Side-chain swaps in a nanobody against a Methanobrevibacter DUF3194 protein

The starting design was a nanobody (VHH) that sat with all its CDR loops against a DUF3194 domain-containing protein from Methanobrevibacter. Every structure here was computed, and every verdict on binding is a prediction drawn from a modeled interface, with nothing measured.

Target sequence: MEAKLKKLTQEDIDDISDFFAGVIDKKIASSVKSQKEILAMDIDIEVAYNDENEELMVDVDVDITTDELSNLSDEKVNQLIEDSYVELDEYINDNYRK

Starting nanobody: DVQLVESGGGLVHPGGSLRLSCAASGRTFSRYSMGWFRQAPGKDREFVAAITRFEDITYYADSVQGRFTISRDNDKNSVYLQMNSLKPEDTAVYYCAALKSPWGLDRPENYDYWGRGTQVTVSS

Predicted starting complex, target first:
Amino acid sequence: MEAKLKKLTQEDIDDISDFFAGVIDKKIASSVKSQKEILAMDIDIEVAYNDENEELMVDVDVDITTDELSNLSDEKVNQLIEDSYVELDEYINDNYRK
Amino acid sequence: DVQLVESGGGLVHPGGSLRLSCAASGRTFSRYSMGWFRQAPGKDREFVAAITRFEDITYYADSVQGRFTISRDNDKNSVYLQMNSLKPEDTAVYYCAALKSPWGLDRPENYDYWGRGTQVTVSS
């Protein structure tokens, strides 16, 4: 049975967002042979906490432009994002549930 | 939104040093990679140096490697550019810029926020 979220502060929400961004950075970095494969990347993370039902919603929008020779596909990026959510869920469970 | 304000520019003799500062507004500074760019009259804006968010990995244009050092202080919401061994070709308006990604830091079109710039003049 999943433990209940504790009441979150704005600092907690910022920490969750920073953790998620860091996980995404690391997974993408490990999926390319050279950092120069990524020409541009825009990561937009939105964290919303609903006090009434004590639910946390985390959405991410990632837009990546890669070098023509890169093997980093949209499918691979989607998988890396899904893997990042798994790590985020573990982080939230370990640090923000009571 | 982030607001960026550069300072520390001025007039210096060749071989001299300057330290540029860029102050950023807002509590989310830690989520930005930071870059310094410069633009001389009649030329395109050119990459100088950048520092990634979180891991503080630094990058430099070949023309400044070994002479310039970028650093950041997240507690003060600031990024710095130490410029040593200055040359007349370093004369330009220097701009601080911010980007929510650790990649593509040498591309000015990737940056979302820009400062107003500070003039650096290296002359006899």

Residues are numbered sequentially along each chain, without an antibody numbering scheme. The binder's CDR1 lay against an acidic helical surface, where R27 packed on target Q10 and formed a salt bridge with D14, S30 hydrogen-bonded to target D18, and R31 paired with target D14 and D18. In CDR2, R53 formed a salt bridge with target D25, while F54 rested on target D18, A21 and G22.

CDR3 reached from the target's helical surface to a neighboring strand. Binder P102 lay against target D25, and binder W103 nestled among target I28, A29, Q35, I38 and M41. Along the strand, binder S101 packed on M41 and hydrogen-bonded to its backbone, binder R107 leaned on L39, and binder N110 hydrogen-bonded to the backbone of L39 while touching A40. Each design below made a single swap in the current lead, which at first was this starting design.

Design 1. Swapping R to F at position 107, in CDR3, was predicted to be harmless, though it brought no gain. The arginine had packed against target L39, whereas the phenylalanine only grazed it. Losing both the positive charge and the close contact made little difference, which suggested that neither was essential. The swap was not kept.

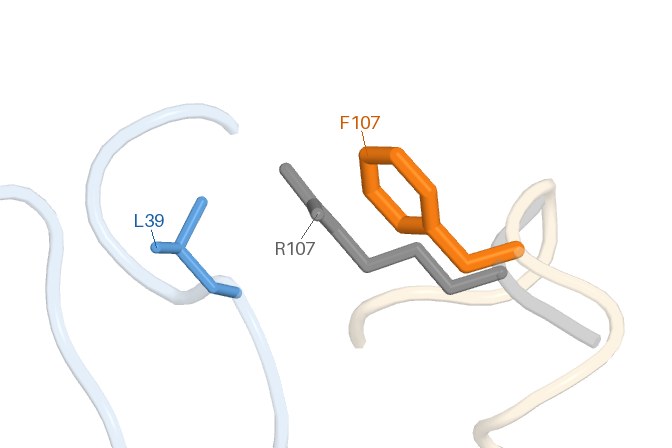
The swap of R to F at binder position 107 beside target L39, with the old side chain in gray, the new one in orange and the target's residues in blue. These views use one predicted model apiece and draw its polar contacts as dashes; the description keeps to bonds found in a majority of the models.

Design 2. With R to K at position 107, the nanobody was far less likely to bind, by the model. Where arginine had rested on target L39, the lysine version could not be placed on the target with confidence. Charge cannot explain this, since lysine kept it and phenylalanine had not. Arginine and phenylalanine both end in a broad, flat group, which may support this part of the loop better than lysine's slender tip. The current lead kept R107.

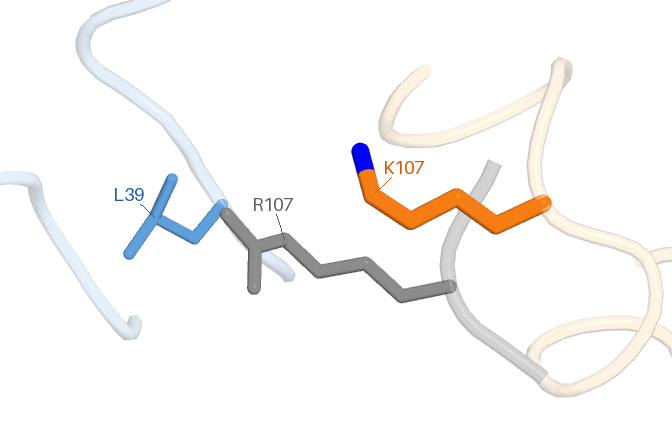
The swap of R to K at binder position 107, shown with target L39.

Design 3. The swap of F to V at position 54, in CDR2, was expected to hurt badly. The ring had covered target D18, A21 and G22, and with valine no reliable complex emerged. Alanine and glycine leave a shallow, open patch on a helix, where a flat ring can lie close to the backbone. Short, branched valine probably could not cover it, and the swap was dropped.

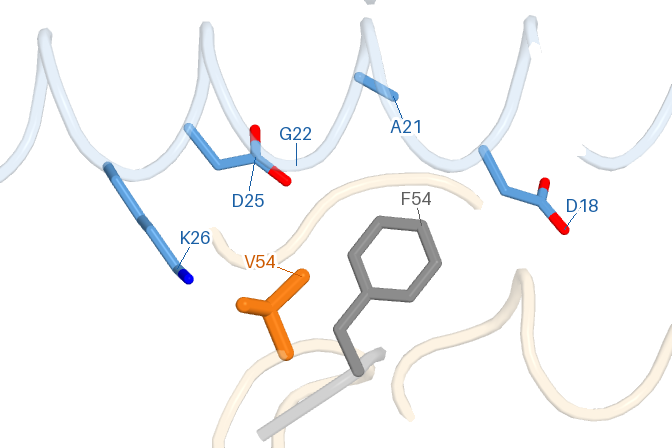
The swap of F to V at binder position 54, with target D18, A21, G22, D25 and K26.

Design 4. Changing F to L at position 54 was predicted to be very harmful. Leucine reaches farther than valine and is strongly hydrophobic, yet the packing on target D18, A21 and G22 gave way to an uncertain placement of the whole binder. The patch seemed to need the breadth of a ring as well as a nonpolar surface. F54 stayed.

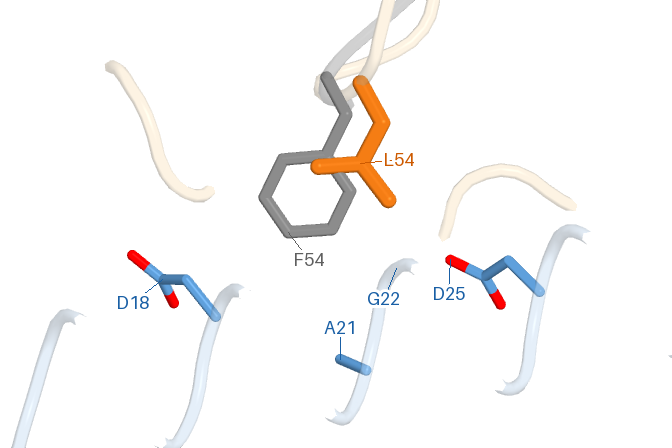
The swap of F to L at binder position 54, with target D18, A21, G22 and D25.

Design 5. Swapping R to P at position 107 made binding much less likely, by the model. Arginine's contact with target L39 was replaced by no dependable binding arrangement at all. Proline lacks the long, flat-ended side chain of the residues tolerated here, and it also restricts the backbone, so it may have distorted CDR3. The starting design remained the current lead.

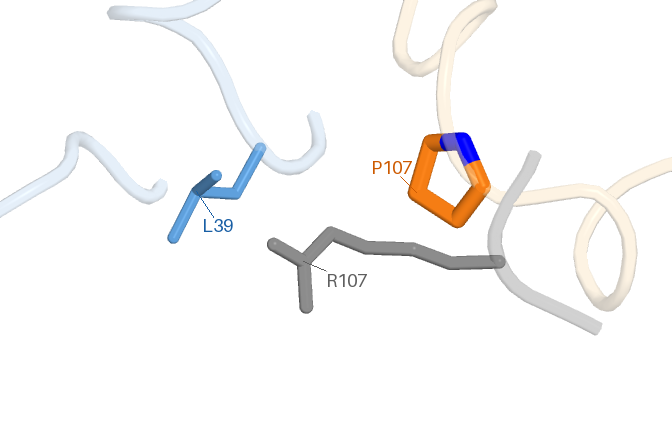
The swap of R to P at binder position 107, next to target L39.

Design 6. The swap of N to V at position 110, in CDR3, was expected to hurt a great deal. Asparagine had hydrogen-bonded to the backbone of target L39 and packed on A40, but the valine version found no convincing position. An exposed strand edge offers backbone groups that favor polar partners, and valine's side chain cannot hydrogen-bond to them. That was a plausible cause, and N110 was retained.

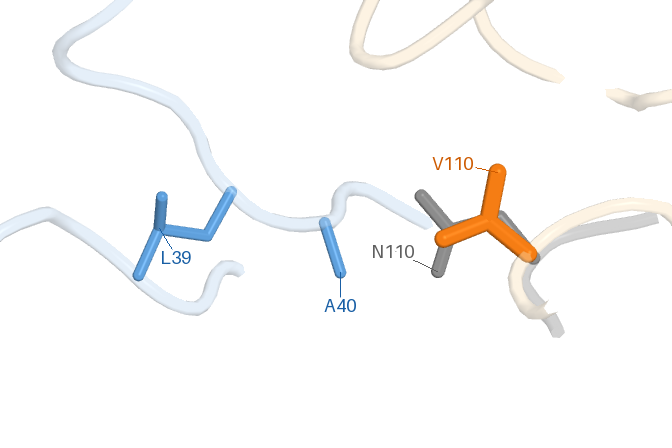
The swap of N to V at binder position 110, with target L39 and A40.

Design 7. Changing R to S at position 31, in CDR1, was predicted to be helpful. The arginine had formed salt bridges with target D14 and D18, while the serine merely brushed D18, so the contacts alone did not explain the gain. Exposed salt bridges can be worth little once the costs of shedding water and immobilizing a long side chain are paid, and a smaller residue may have let the loop settle more comfortably. This design became the current lead, carrying S31 forward.

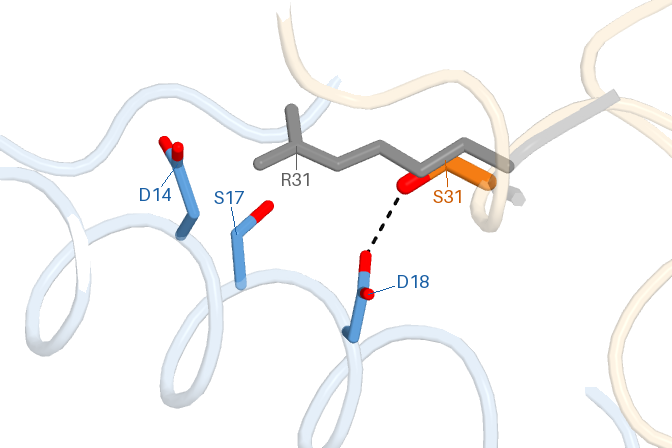
The swap of R to S at binder position 31, with target D14, S17 and D18.

Design 8. With N to D at position 110, binding was far less likely than for the current lead, by the model. Asparagine's hydrogen bond to the backbone of target L39 and its contact with A40 gave way to a complex that could not be modeled confidently. Aspartate has nearly the same shape, but it cannot donate a side-chain hydrogen bond and it brings negative charge to an acidic target. Taken with the valine result, this suggested that the amide served as a donor to a backbone carbonyl. The swap was discarded.

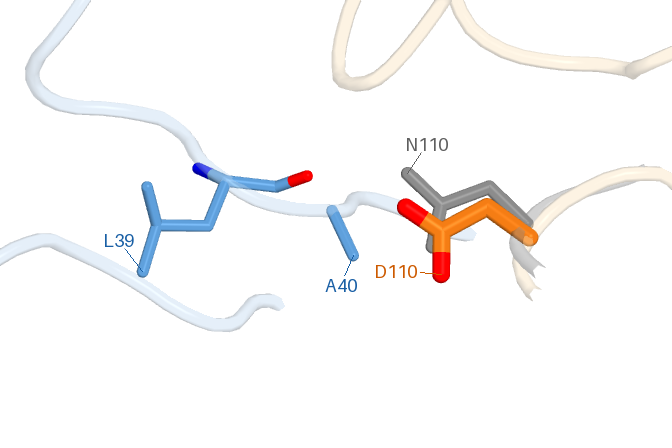
The swap of N to D at binder position 110, with the variant laid onto the earlier design's pose beside target L39 and A40.

Design 9. Swapping R to W at position 53, in CDR2, was predicted to be severely harmful. Arginine had paired with target D25, and with tryptophan the binder had no trustworthy placement. The bulky, neutral ring could not replace that salt bridge and may also have been hard to fit beside the helix. The current lead was unchanged.

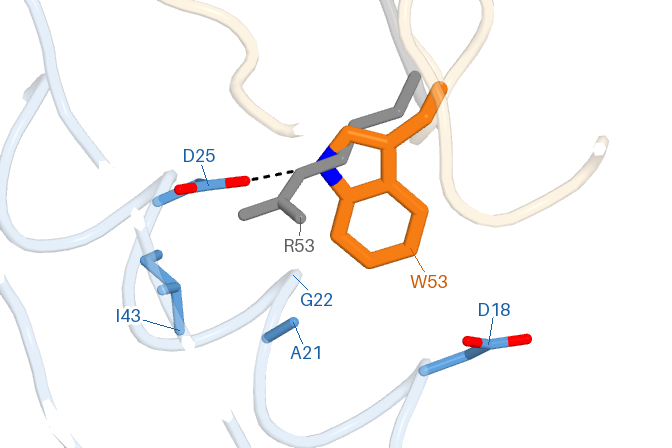
The swap of R to W at binder position 53, with target D18, A21, G22, D25 and I43.

Design 10. The swap of F to L at position 54, now made alongside S31, was again expected to hurt badly. Without the ring over target D18, A21 and G22, the model settled on no credible complex. The change in CDR1 had apparently not eased the need for phenylalanine, which stayed in place.

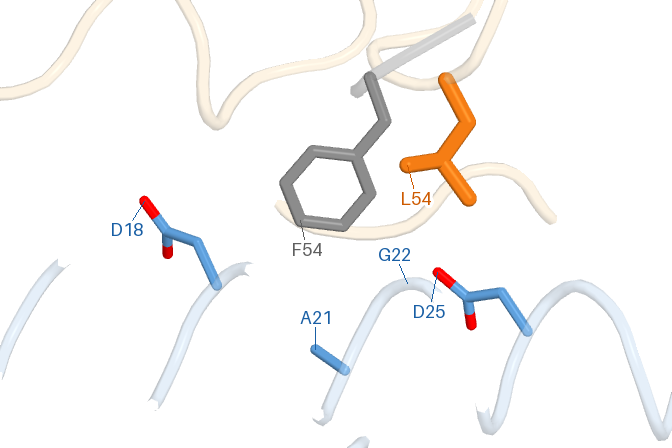
The swap of F to L at binder position 54 in the design carrying S31, with target D18, A21, G22 and D25.

Design 11. Changing S to K at position 30, in CDR1, made the nanobody more likely to bind, by the model. Serine had hydrogen-bonded to target D18, and the longer lysine reached target D15 to form a salt bridge. Elsewhere, binder S101 lost its hydrogen bond to the backbone of target M41, without canceling the gain. Given the result at position 31, the acidic helix seemed to reward positive charge only where it was well placed. This design, with K30 and S31, became the current lead.

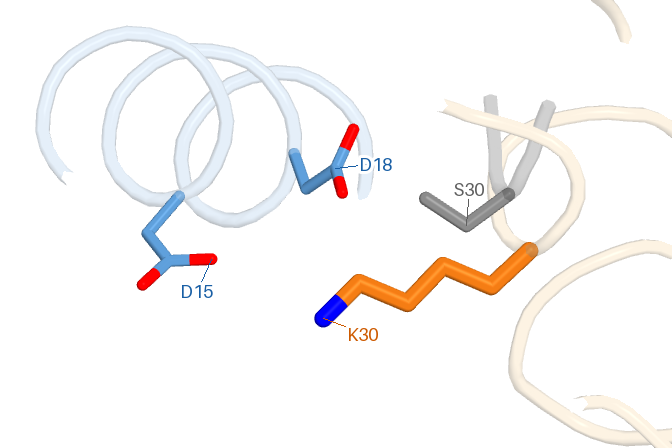
The swap of S to K at binder position 30, with target D15 and D18.

Design 12. Swapping F to L at position 54, this time alongside K30 and S31, was predicted to be strongly harmful. Here the complex could be examined, and leucine still packed on target D18 and A21 but no longer on G22. Binder S31 gained a hydrogen bond to target D18, and binder S101 recovered its bond to the backbone of target M41, yet these did not compensate. The result supported the idea that the ring mattered for spanning the whole shallow patch. F54 was kept.

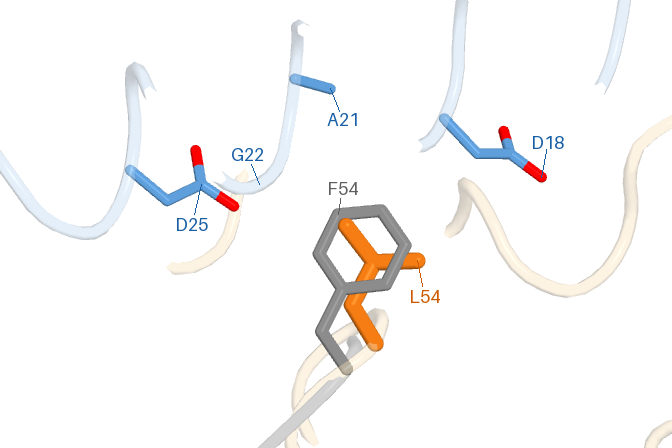
The swap of F to L at binder position 54 in the design carrying K30 and S31, with target D18, A21, G22 and D25.

Design 13. The swap of G to Y at position 104, in CDR3, was expected to hurt severely. Glycine had only skimmed target I38 and L39, and the tyrosine version could not be seated with any certainty. A light contact did not necessarily mean spare room. The ring may have crowded the target, or the loop may have needed a backbone conformation that glycine adopts easily. The current lead kept G104.

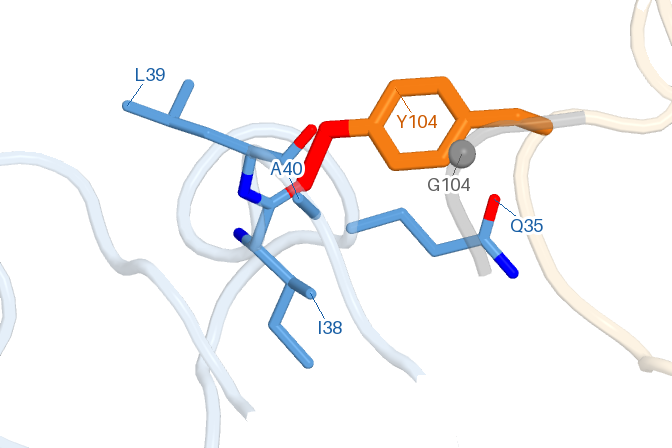
The swap of G to Y at binder position 104, with target Q35, I38, L39 and A40.

Design 14. Changing W to F at position 103, in CDR3, was expected to help. Phenylalanine packed against the same target residues as tryptophan had, namely I28, A29, Q35, I38 and M41, and over in CDR1, binder K30 gained packing against target D18. The smaller ring may have fitted this mostly hydrophobic pocket more easily and allowed the binder to settle, although the unchanged partners left the reason uncertain. F103 joined K30 and S31 in the new current lead.

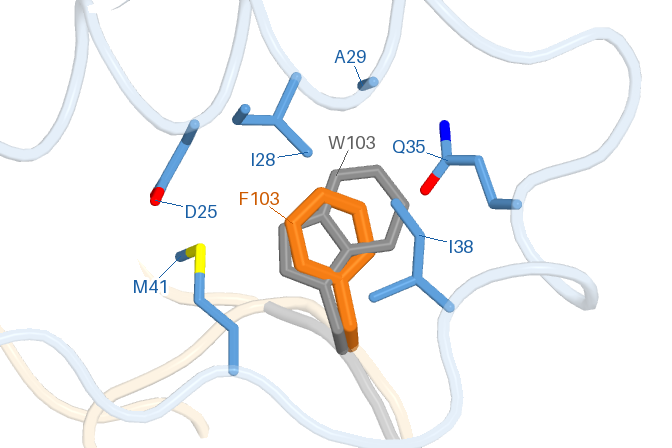
The swap of W to F at binder position 103, with target D25, I28, A29, Q35, I38 and M41.

Design 15. With R to K at position 53, the design was much less likely to bind, by the model. Lysine preserved the salt bridge with target D25, but contacts changed elsewhere. Binder F54 picked up target K26, binder R27 left target Q10, and binder K30 lost the packing and salt bridge it had with target D18 in the current lead. Charge alone was therefore not enough. Arginine's longer reach and flat guanidinium group probably held the binder at an angle that also suited CDR1. The swap was not adopted.

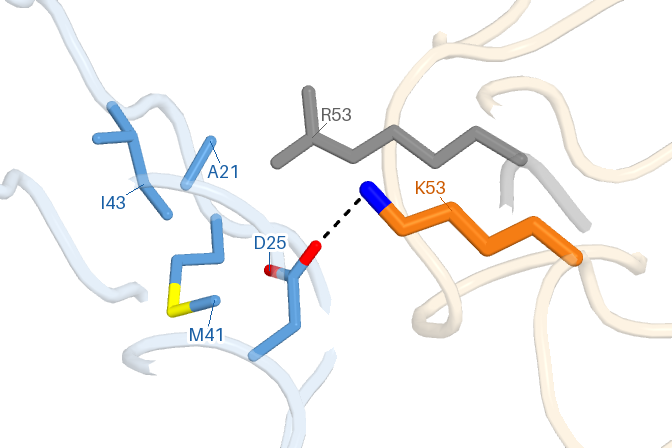
The swap of R to K at binder position 53, with target A21, D25, M41 and I43.

Design 16. Swapping R to S at position 53 was predicted to be very harmful. The salt bridge with target D25 disappeared, and serine made no lasting contact with the target. Binder F54 gained packing on target D25 and K26, while binder R27 again lost target Q10 and binder K30 lost its packing and salt bridge with target D18. The similar rearrangement with lysine and serine suggested that R53 helped to position the binder along the helix. The current lead stood.

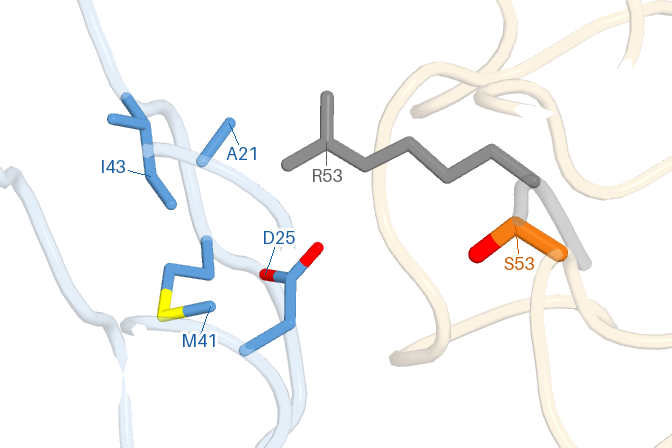
The swap of R to S at binder position 53, with target A21, D25, M41 and I43.

The best overall was design 14, which combined S to K at position 30, R to S at position 31 and W to F at position 103. It had a confidently modeled interface and was far more likely to bind than the starting design, by the model.

Final nanobody: DVQLVESGGGLVHPGGSLRLSCAASGRTFKSYSMGWFRQAPGKDREFVAAITRFEDITYYADSVQGRFTISRDNDKNSVYLQMNSLKPEDTAVYYCAALKSPFGLDRPENYDYWGRGTQVTVSS

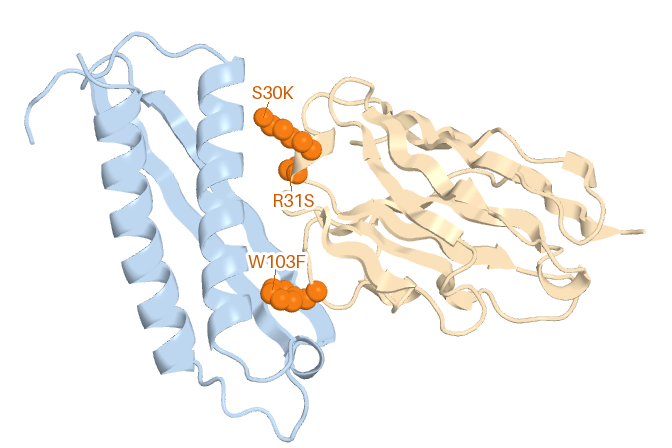
The whole final complex, with the target in pale blue, the binder in pale orange and the side chains that differ from the start as orange spheres.

Along the target's acidic helical surface, the predictions favored carefully placed positive charges. In the final model, binder R27 paired with target D14 and binder K30 with target D15 and D18, while binder position 31 did better with a small serine than with arginine. Target D25 called for arginine at binder position 53, where lysine, serine and tryptophan all fared poorly. Binder E55 also paired with target K26, although no swap tested its value.

The predictions also favored aromatic rings of the right size, with binder F54 lying across target D18, A21 and G22, and binder F103 in the pocket formed by target I28, A29, Q35, I38 and M41. At the target's strand, they favored the asparagine amide at binder position 110 against the L39 backbone, glycine at 104, and a large, flat-ended residue such as arginine or phenylalanine at 107. They argued against valine or leucine at binder position 54, a bulky ring at 104, lysine or proline at 107, and valine or aspartate at 110. Above all, they warned against assuming that a similar side chain would do, since keeping only the charge, the shape or the hydrophobicity was often predicted to cost much of the binding.